# Substitutions in a minibinder against a Pontibacter Hpt domain protein

The target is an Hpt domain-containing protein from Pontibacter, and the sequence used here may be just one domain of it. The site lies on its helices, which present both hydrophobic and charged side chains to an 82-residue minibinder.

Target sequence: MHTDKEREEQDNTSAAQVQLKNVCDFAYIDRMSSGNKDFKKEIIKLYLQQVPEELLKLQTAIITGDKAGIKGIAHKLKSSVSLLGAESVATRLKALELLSASETVRTEDFLQIFKELEELNDRAIEEELLPLLYND

Starting binder: MEKEKKKKKKIVETYYVVLINDGKIIVTPYTFKFYYTKNLNIGLARVKVKIAIRKEFRKNYKDANWGFMPKAMLEKFLESLR

This is the structural model for those sequences.
């Protein structure tokens, strides 16, 4: 039992299914693919192959104070997340890109924005992207 | 056959948790192990494990600034500090 988390959820209200707003919006990909599900899956596979590694590089650039790296990586990632309609992630990437030009922004301020976007991206991967790859 | 060793591959990876507080950087190794099988290739298995670990860290360190850094990136970082 102690390896199981159901023990903690003696909630009184949350027994109902709680639905969070989706991070991704696939309307653009669905239009571009003209209903080709294999094309959509290929885009998702490329995203999962590349974006987590680029986010690690972005985090490293933030920690090391590499402002040129922050700008370049954030700019590149905006294109990738926009393909999936992940506006909340793209907005935070744009914020990182814009703040990279600031002389007064602290590393901690960059990391706070990065933490938010990483949590959104993790949720998208776990709840929206991986299921589309493994659900036939 | 009597004993069928499933083709499980054990993956052992060490990342470095980098904590940043008030301009100080603290680096602590964090090693995790996982297995992968079925349709989930090693790259996707690694992504899933990192997500699970990040969920745990967000719960336990929600007010701290932290991140993972692979060893190769940490080594480059330390060289730059000299």
């Amino acid at each position: 039992m102690h390896t199981d988390k159901e023990r903690e959820e003696q909630d009184n209200t949350s027994a109902a299914q709680v639905q969070l707003k989706n991070v991704c919006d696939f309307a653009y990909i669905d239009r571009m693919s003209s209903g080709n599900k294999d094309f959509k899956k290929e885009i998702i596979k490329l995203y999962l192959q590349q974006v987590p590694e680029e986010l690690l590089k972005l985090q490293t650039a933030i920690i090391t104070g590499d402002k040129a790296g922050i700008k370049g990586i954030a700019h590149k990632l905006k294109s990738s997340v926009s393909l999936l309609g992940a506006e909340s992630v793209a907005t935070r990437l744009k914020a990182l890109e814009l703040l990279s030009a600031s002389e007064t922004v602290r590393t901690e301020d960059f990391l706070q924005i990065f933490k938010e976007l990483e949590e959104l991206n993790d949720r998208a991967i776990e709840e929206e992207l991986l299921p589309l790859l493994y659900n036939d | 056959m009597e004993k069928e060793k499933k083709k499980k591959k054990k993956i052992v990876e060490t990342y470095y948790v980098v904590l940043i507080n008030d301009g100080k950087i603290i680096v602590t190794p964090y090693t995790f192990k996982f297995y992968y099988t079925k349709n989930l290739n090693i790259g996707l298995a690694r992504v899933k494990v990192k997500i699970a670990i990040r969920k745990e860290f967000r719960k336990n360190y929600k007010d701290a600034n932290w991140g993972f850094m692979p060893k190769a990136m940490l080594e480059k970082f330390l060289e730059s500090l000299r």

All structures and outcomes here are computed, with no experiment to confirm them. Each trial is made on the running best and compared with it.

## Trial 1: Tyr61Ala

Tyr61Ala scores far below the starting design. Binder Tyr61 sits in a loop and has no consistent contact with the target, yet with alanine there the complex cannot be modelled reliably. Direct contacts don't explain this. The ring may support the loop, where neighbouring Lys62 makes a backbone hydrogen bond to target Lys115.

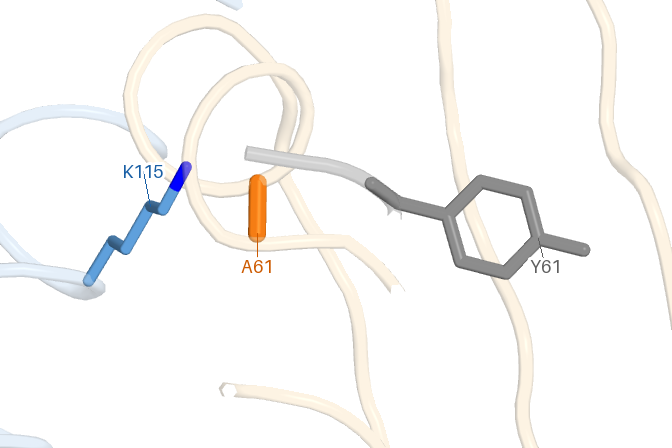
Tyr61Ala near target Lys115, with the variant overlaid on the earlier pose, the old side chain gray, the new one orange and target residues blue. These views use one predicted model apiece and draw its polar contacts as dashes; only those that persist from model to model count as bonds in the text.

## Trial 2: Asn21Tyr and Leu44Arg

Together, Asn21Tyr and Leu44Arg score far below the starting design. Binder Asn21, in strand 1, only grazes target Glu108, while Leu44, in helix 2, rests against target Leu48 and Tyr134. The variant has no dependable placement on the target. A charge may be unwelcome on that hydrophobic patch, but the new tyrosine could also be responsible.

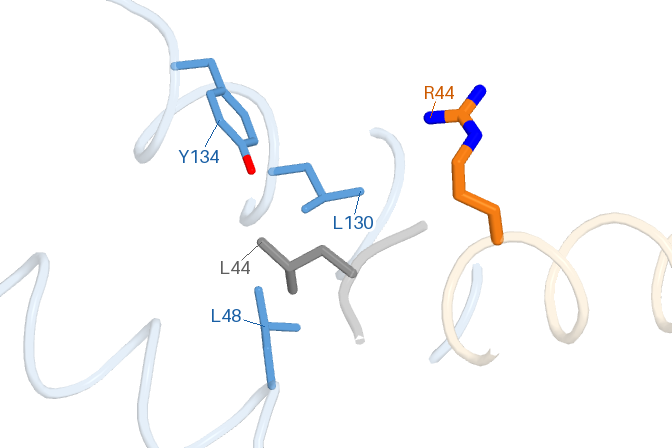
Leu44Arg overlaid on the earlier pose, with target Leu48, Leu130 and Tyr134.

## Trial 3: Phe77His

Phe77His scores about level with the starting design, which remains the running best. Binder Phe77, in helix 3, lies against target Thr64. The smaller, more polar histidine keeps no regular contact, and binder Met73 also loses target Lys57. These contacts appear to contribute little.

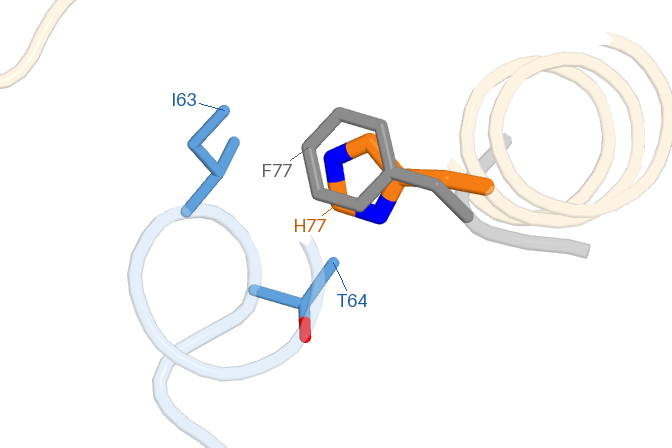
Phe77His beside target Ile63 and Thr64.

## Trial 4: Leu44Ala and Arg54Glu

The combination of Leu44Ala and Arg54Glu scores far below the running best, and its position on the target is uncertain. Both changes are in binder helix 2. Alanine removes most of the side chain that meets target Leu48 and Tyr134. Glutamate replaces an arginine that forms salt bridges with target Glu118 and Asp122, which plausibly turns attraction into repulsion. Either could account for the drop.

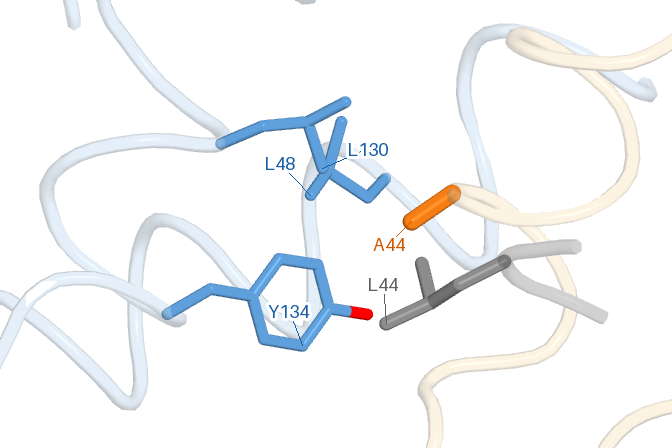
Leu44Ala with target Leu48, Leu130 and Tyr134.

## Trial 5: Met69Leu

Met69Leu scores above the starting design and becomes the running best. Binder Met69, in strand 3, lies against target Thr60 and Ile63, whereas leucine only brushes those residues and Thr64. Elsewhere, binder Tyr15 gains target Leu56, while binder Ile20, Leu40 and Met73 lose target Ile63, Tyr134 and Lys57, respectively.

The contacts offer no clear reason for the gain. Leucine is shorter and less flexible than methionine, and may let the strand settle more comfortably.

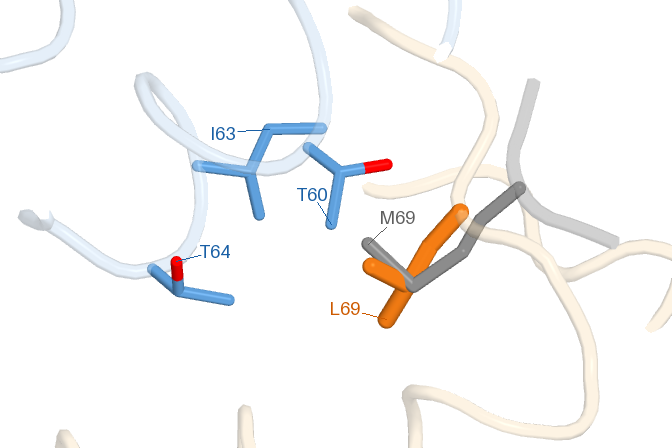
Met69Leu next to target Thr60, Ile63 and Thr64.

## Trial 6: Leu44Arg

On its own, Leu44Arg scores far below the running best. Binder Leu44 contacts target Leu48 at this stage, and arginine leaves the complex without a credible arrangement. This substitution is therefore enough to do the damage without Asn21Tyr, at least in the Leu69 background. The likely reason is that a long, charged side chain fits this hydrophobic spot less well than leucine.

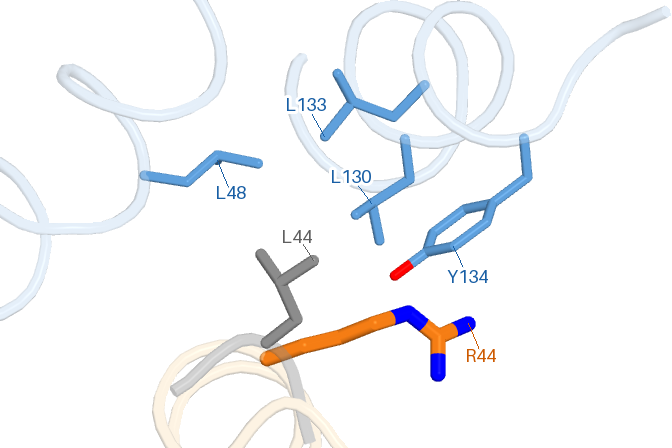
Leu44Arg superimposed on the earlier pose, with target Leu48, Leu130, Leu133 and Tyr134.

## Trial 7: Ile51Val and Pro70Leu

With Ile51Val and Pro70Leu, the design scores far below the running best and no longer docks convincingly. Binder Ile51, in helix 2, nestles against target Asp122 and Ile125, and loop residue Pro70 meets target Leu56. Valine shortens the first side chain by a carbon, while leucine removes proline's restraint on the backbone. Both changes stay hydrophobic, so shape or rigidity may be the issue, though their effects can't be separated.

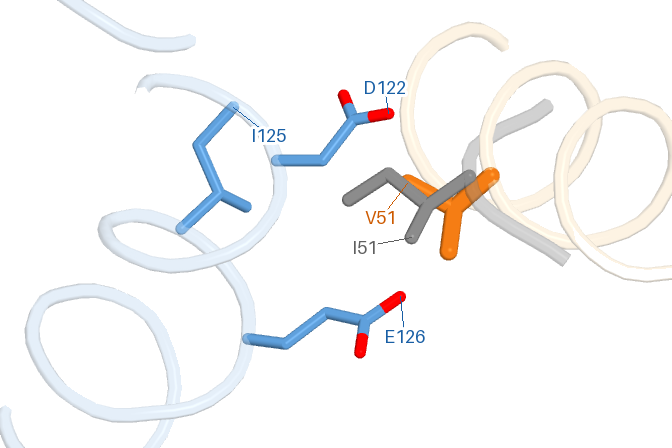
Ile51Val facing target Asp122, Ile125 and Glu126.

## Trial 8: Asn21His and Leu44Lys

Asn21His plus Leu44Lys scores far below the running best. The original binder residues have a glancing contact with target Glu108 and a hydrophobic contact with target Leu48, respectively, and the variant gives no trustworthy complex. Lysine at 44 may share arginine's problem, but the histidine keeps this from being a clean test.

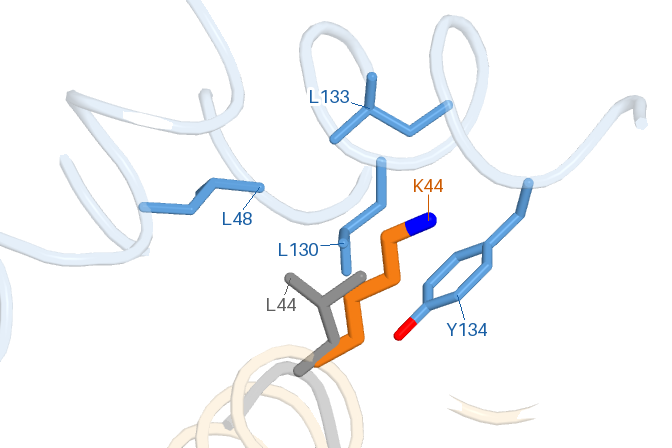
Leu44Lys among target Leu48, Leu130, Leu133 and Tyr134.

## Trial 9: Arg54Asn

Arg54Asn scores above the running best and is carried forward with Leu69. In binder helix 2, the arginine's salt bridges to target Glu118 and Asp122 give way to hydrogen bonds from asparagine to the same residues. Binder Lys50 picks up a salt bridge to Glu118, and binder Asn65 gains a hydrogen bond to the backbone of target Gln112. Binder Leu44 and Pro70 lose target Leu48 and Leu56, respectively.

Position 54 evidently need not be positive. A compact hydrogen-bond donor may satisfy the acids while leaving room for Lys50, whereas the glutamate tried earlier would bring a like charge and no donor.

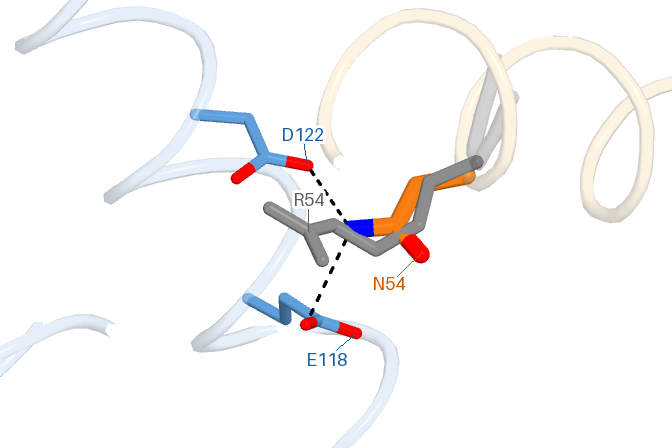
Arg54Asn with target Glu118 and Asp122.

## Trial 10: Asn39Arg and Asn65Phe

Made together, Asn39Arg and Asn65Phe score above the running best, and both join Leu69 and Asn54. In a binder loop, Asn39 has no regular partner, and arginine just reaches target Tyr134. In strand 3, Asn65 touches target Leu111 and hydrogen-bonds to the Gln112 backbone. Phenylalanine gives up that bond and spreads across target Glu108, Leu111, Gln112 and Lys115. Binder Leu44 also gains target Tyr134, and binder Phe68 gains target Leu56.

A ring can cover both a leucine and the carbon stems of long polar side chains. That makes Phe65 a plausible contributor, but neither substitution is tested alone.

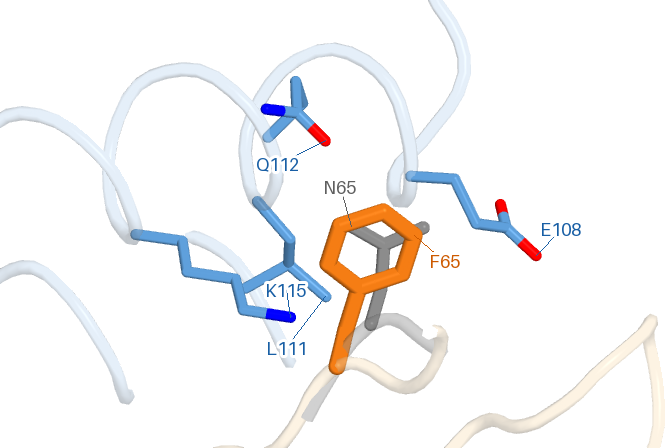
Asn65Phe with target Glu108, Leu111, Gln112 and Lys115.

## Trial 11: Arg58Tyr

Arg58Tyr scores far below the running best. Binder Arg58, in helix 2, lies along target Glu119 and forms a salt bridge with Asp122. With tyrosine, no reliable binding mode is predicted. A stiff, neutral ring is probably a poor replacement for a flexible positive side chain among these acids, even though position 54 manages without its charge.

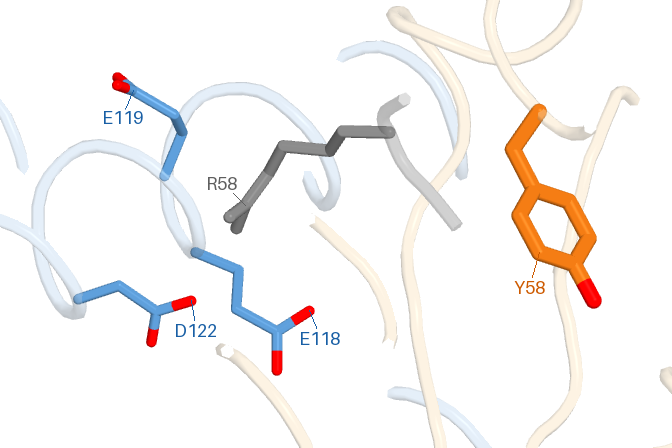
Arg58Tyr overlaid on the earlier pose, with target Glu118, Glu119 and Asp122.

## Trial 12: Leu40Met

Leu40Met scores below the running best. This binder loop position touches target Tyr134 in the starting design, but by now neither leucine nor methionine holds a contact with the target. The interface contacts leave the decline unexplained.

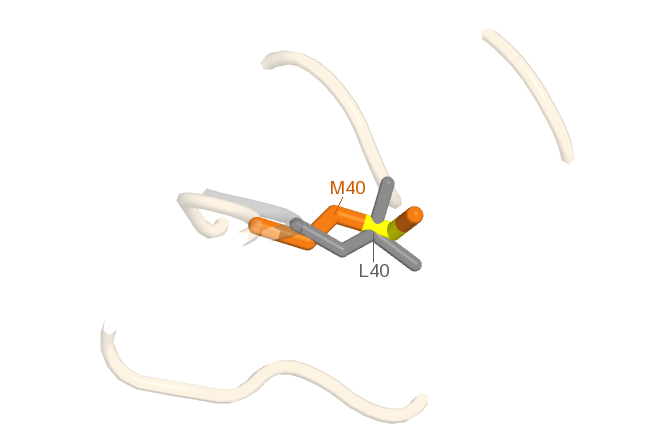
Leu40Met, with no target residue near enough to be drawn.

## Trial 13: Leu44Ile and Ala52Glu

The pair Leu44Ile and Ala52Glu scores far below the running best, with no well-defined complex. In binder helix 2, Leu44 now lies against target Leu48 and Tyr134, while Ala52 has no lasting target contact. Isoleucine is hydrophobic but branches closer to the backbone, so position 44 may need leucine's shape too. Alternatively, the new glutamate may disturb the binder or be repelled by the acidic target surface.

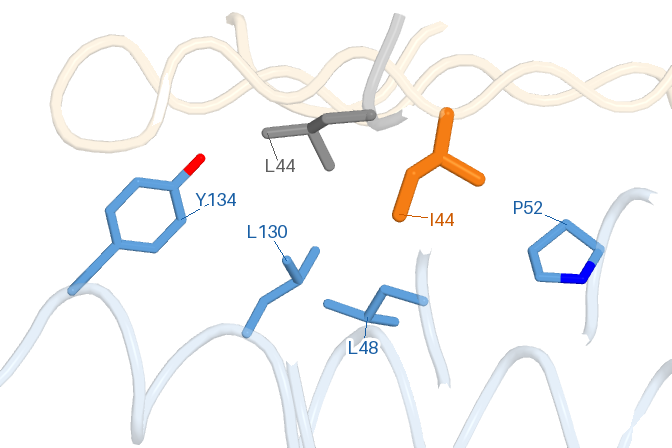
Leu44Ile with target Leu48, Pro52, Leu130 and Tyr134.

## Trial 14: Val27Ile

The Val27Ile variant scores below the running best. Neither side chain at this position in binder strand 2 engages the target consistently, so contacts give no explanation. The extra carbon might crowd the binder's own fold.

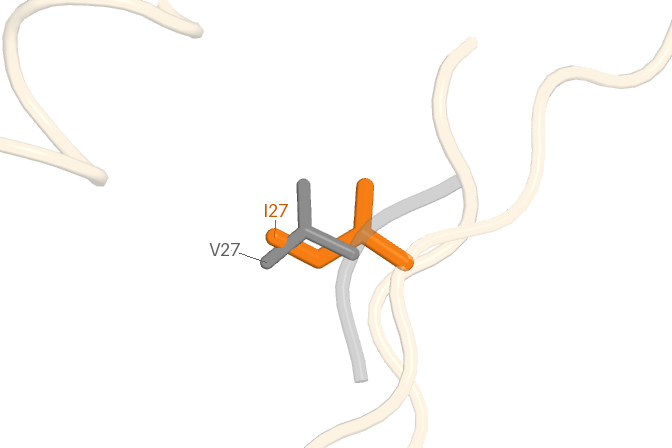
Val27Ile, with no target residue within drawing range.

## Trial 15: Phe68Ile

Phe68Ile scores far below the running best. Binder Phe68, in strand 3, covers target Leu56 and makes a backbone hydrogen bond to Thr60. Isoleucine loses the Leu56 contact, and the backbone bond moves to target Gln59. Binder Tyr15, Val18 and Ile20 also lose target Leu56, Ile63 and Glu108, respectively.

Binder Pro70 and Met73 move onto Leu56, and Met73 onto target Lys57, without making up the difference. The aromatic ring may help hold both strands 1 and 3 in place against the target.

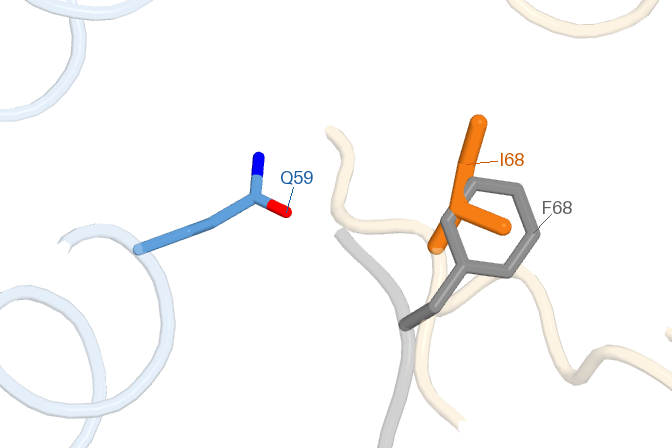
Phe68Ile near target Gln59, with the old binder overlaid on the new pose.

## Trial 16: Trp66Val

For Trp66Val, the design scores far below the running best. Binder Trp66, in strand 3, leans on target Lys115 and makes a backbone hydrogen bond to Gln59. Valine keeps the bond but contacts target Ile63 and Leu111 instead of Lys115. Binder Ala64 loses its backbone hydrogen bond to Lys115, and binder Val18 and Ile20 again lose their partners.

New salt bridges from binder Arg58 to target Glu118 and Glu119, and a contact between binder Ser80 and target Thr64, don't compensate. Tryptophan's broad ring probably helps position Lys115 and the surrounding binder backbone.

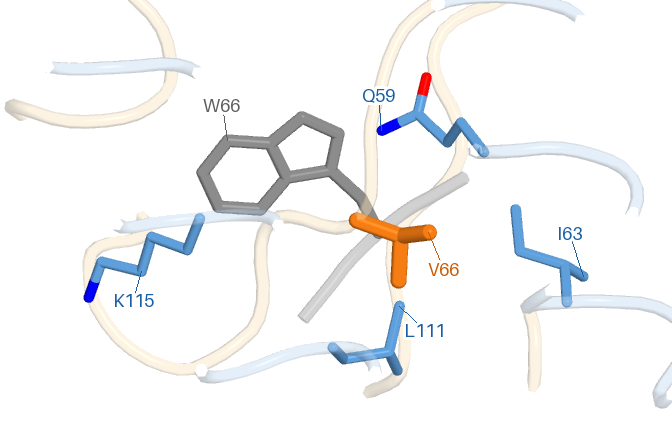
Trp66Val with target Gln59, Ile63, Leu111 and Lys115.

## The resulting design

The overall best comes from trial 10 and carries Asn39Arg, Arg54Asn, Asn65Phe and Met69Leu. It scores far above the starting design, and its interface is predicted with confidence.

Final binder: MEKEKKKKKKIVETYYVVLINDGKIIVTPYTFKFYYTKRLNIGLARVKVKIAINKEFRKNYKDAFWGFLPKAMLEKFLESLR

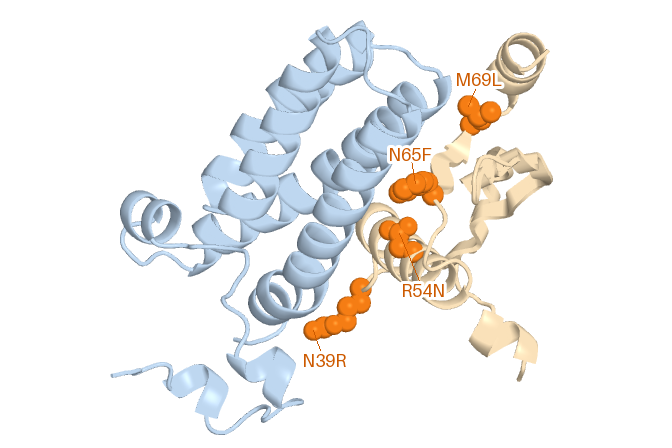
The whole final complex, with the target pale blue, the binder pale orange and side chains that differ from the start as orange spheres.

## What this target wants from a binder

The predictions favor an interface carried by binder helix 2 and strand 3. Helix 2 starts hydrophobic, with Leu44 on target Leu48 and Tyr134, Val47 on target Pro52 and Ile125, and Ile51 also on Ile125. It then serves the acidic stretch: binder Lys50, Lys55 and Arg58 pair with target Glu118, Glu126 and Asp122, respectively, and a short, neutral donor is preferred over arginine at 54.

On strand 3, the predictions favor large aromatics: Trp66 against target Lys115, Phe68 against target Leu56 and, less certainly, Phe65 over target Leu111 and its neighbours. Leucine is preferred to methionine at 69, beside target Ile63, while position 77 tolerates histidine.

The clearest things to avoid, by these predictions, are arginine at binder position 44, tyrosine at 58 and smaller aliphatic side chains at 66 or 68. Binder Tyr61, Leu40 and Val27 are also best kept, since the replacements tried score lower even where the original residue has no consistent hold on the target.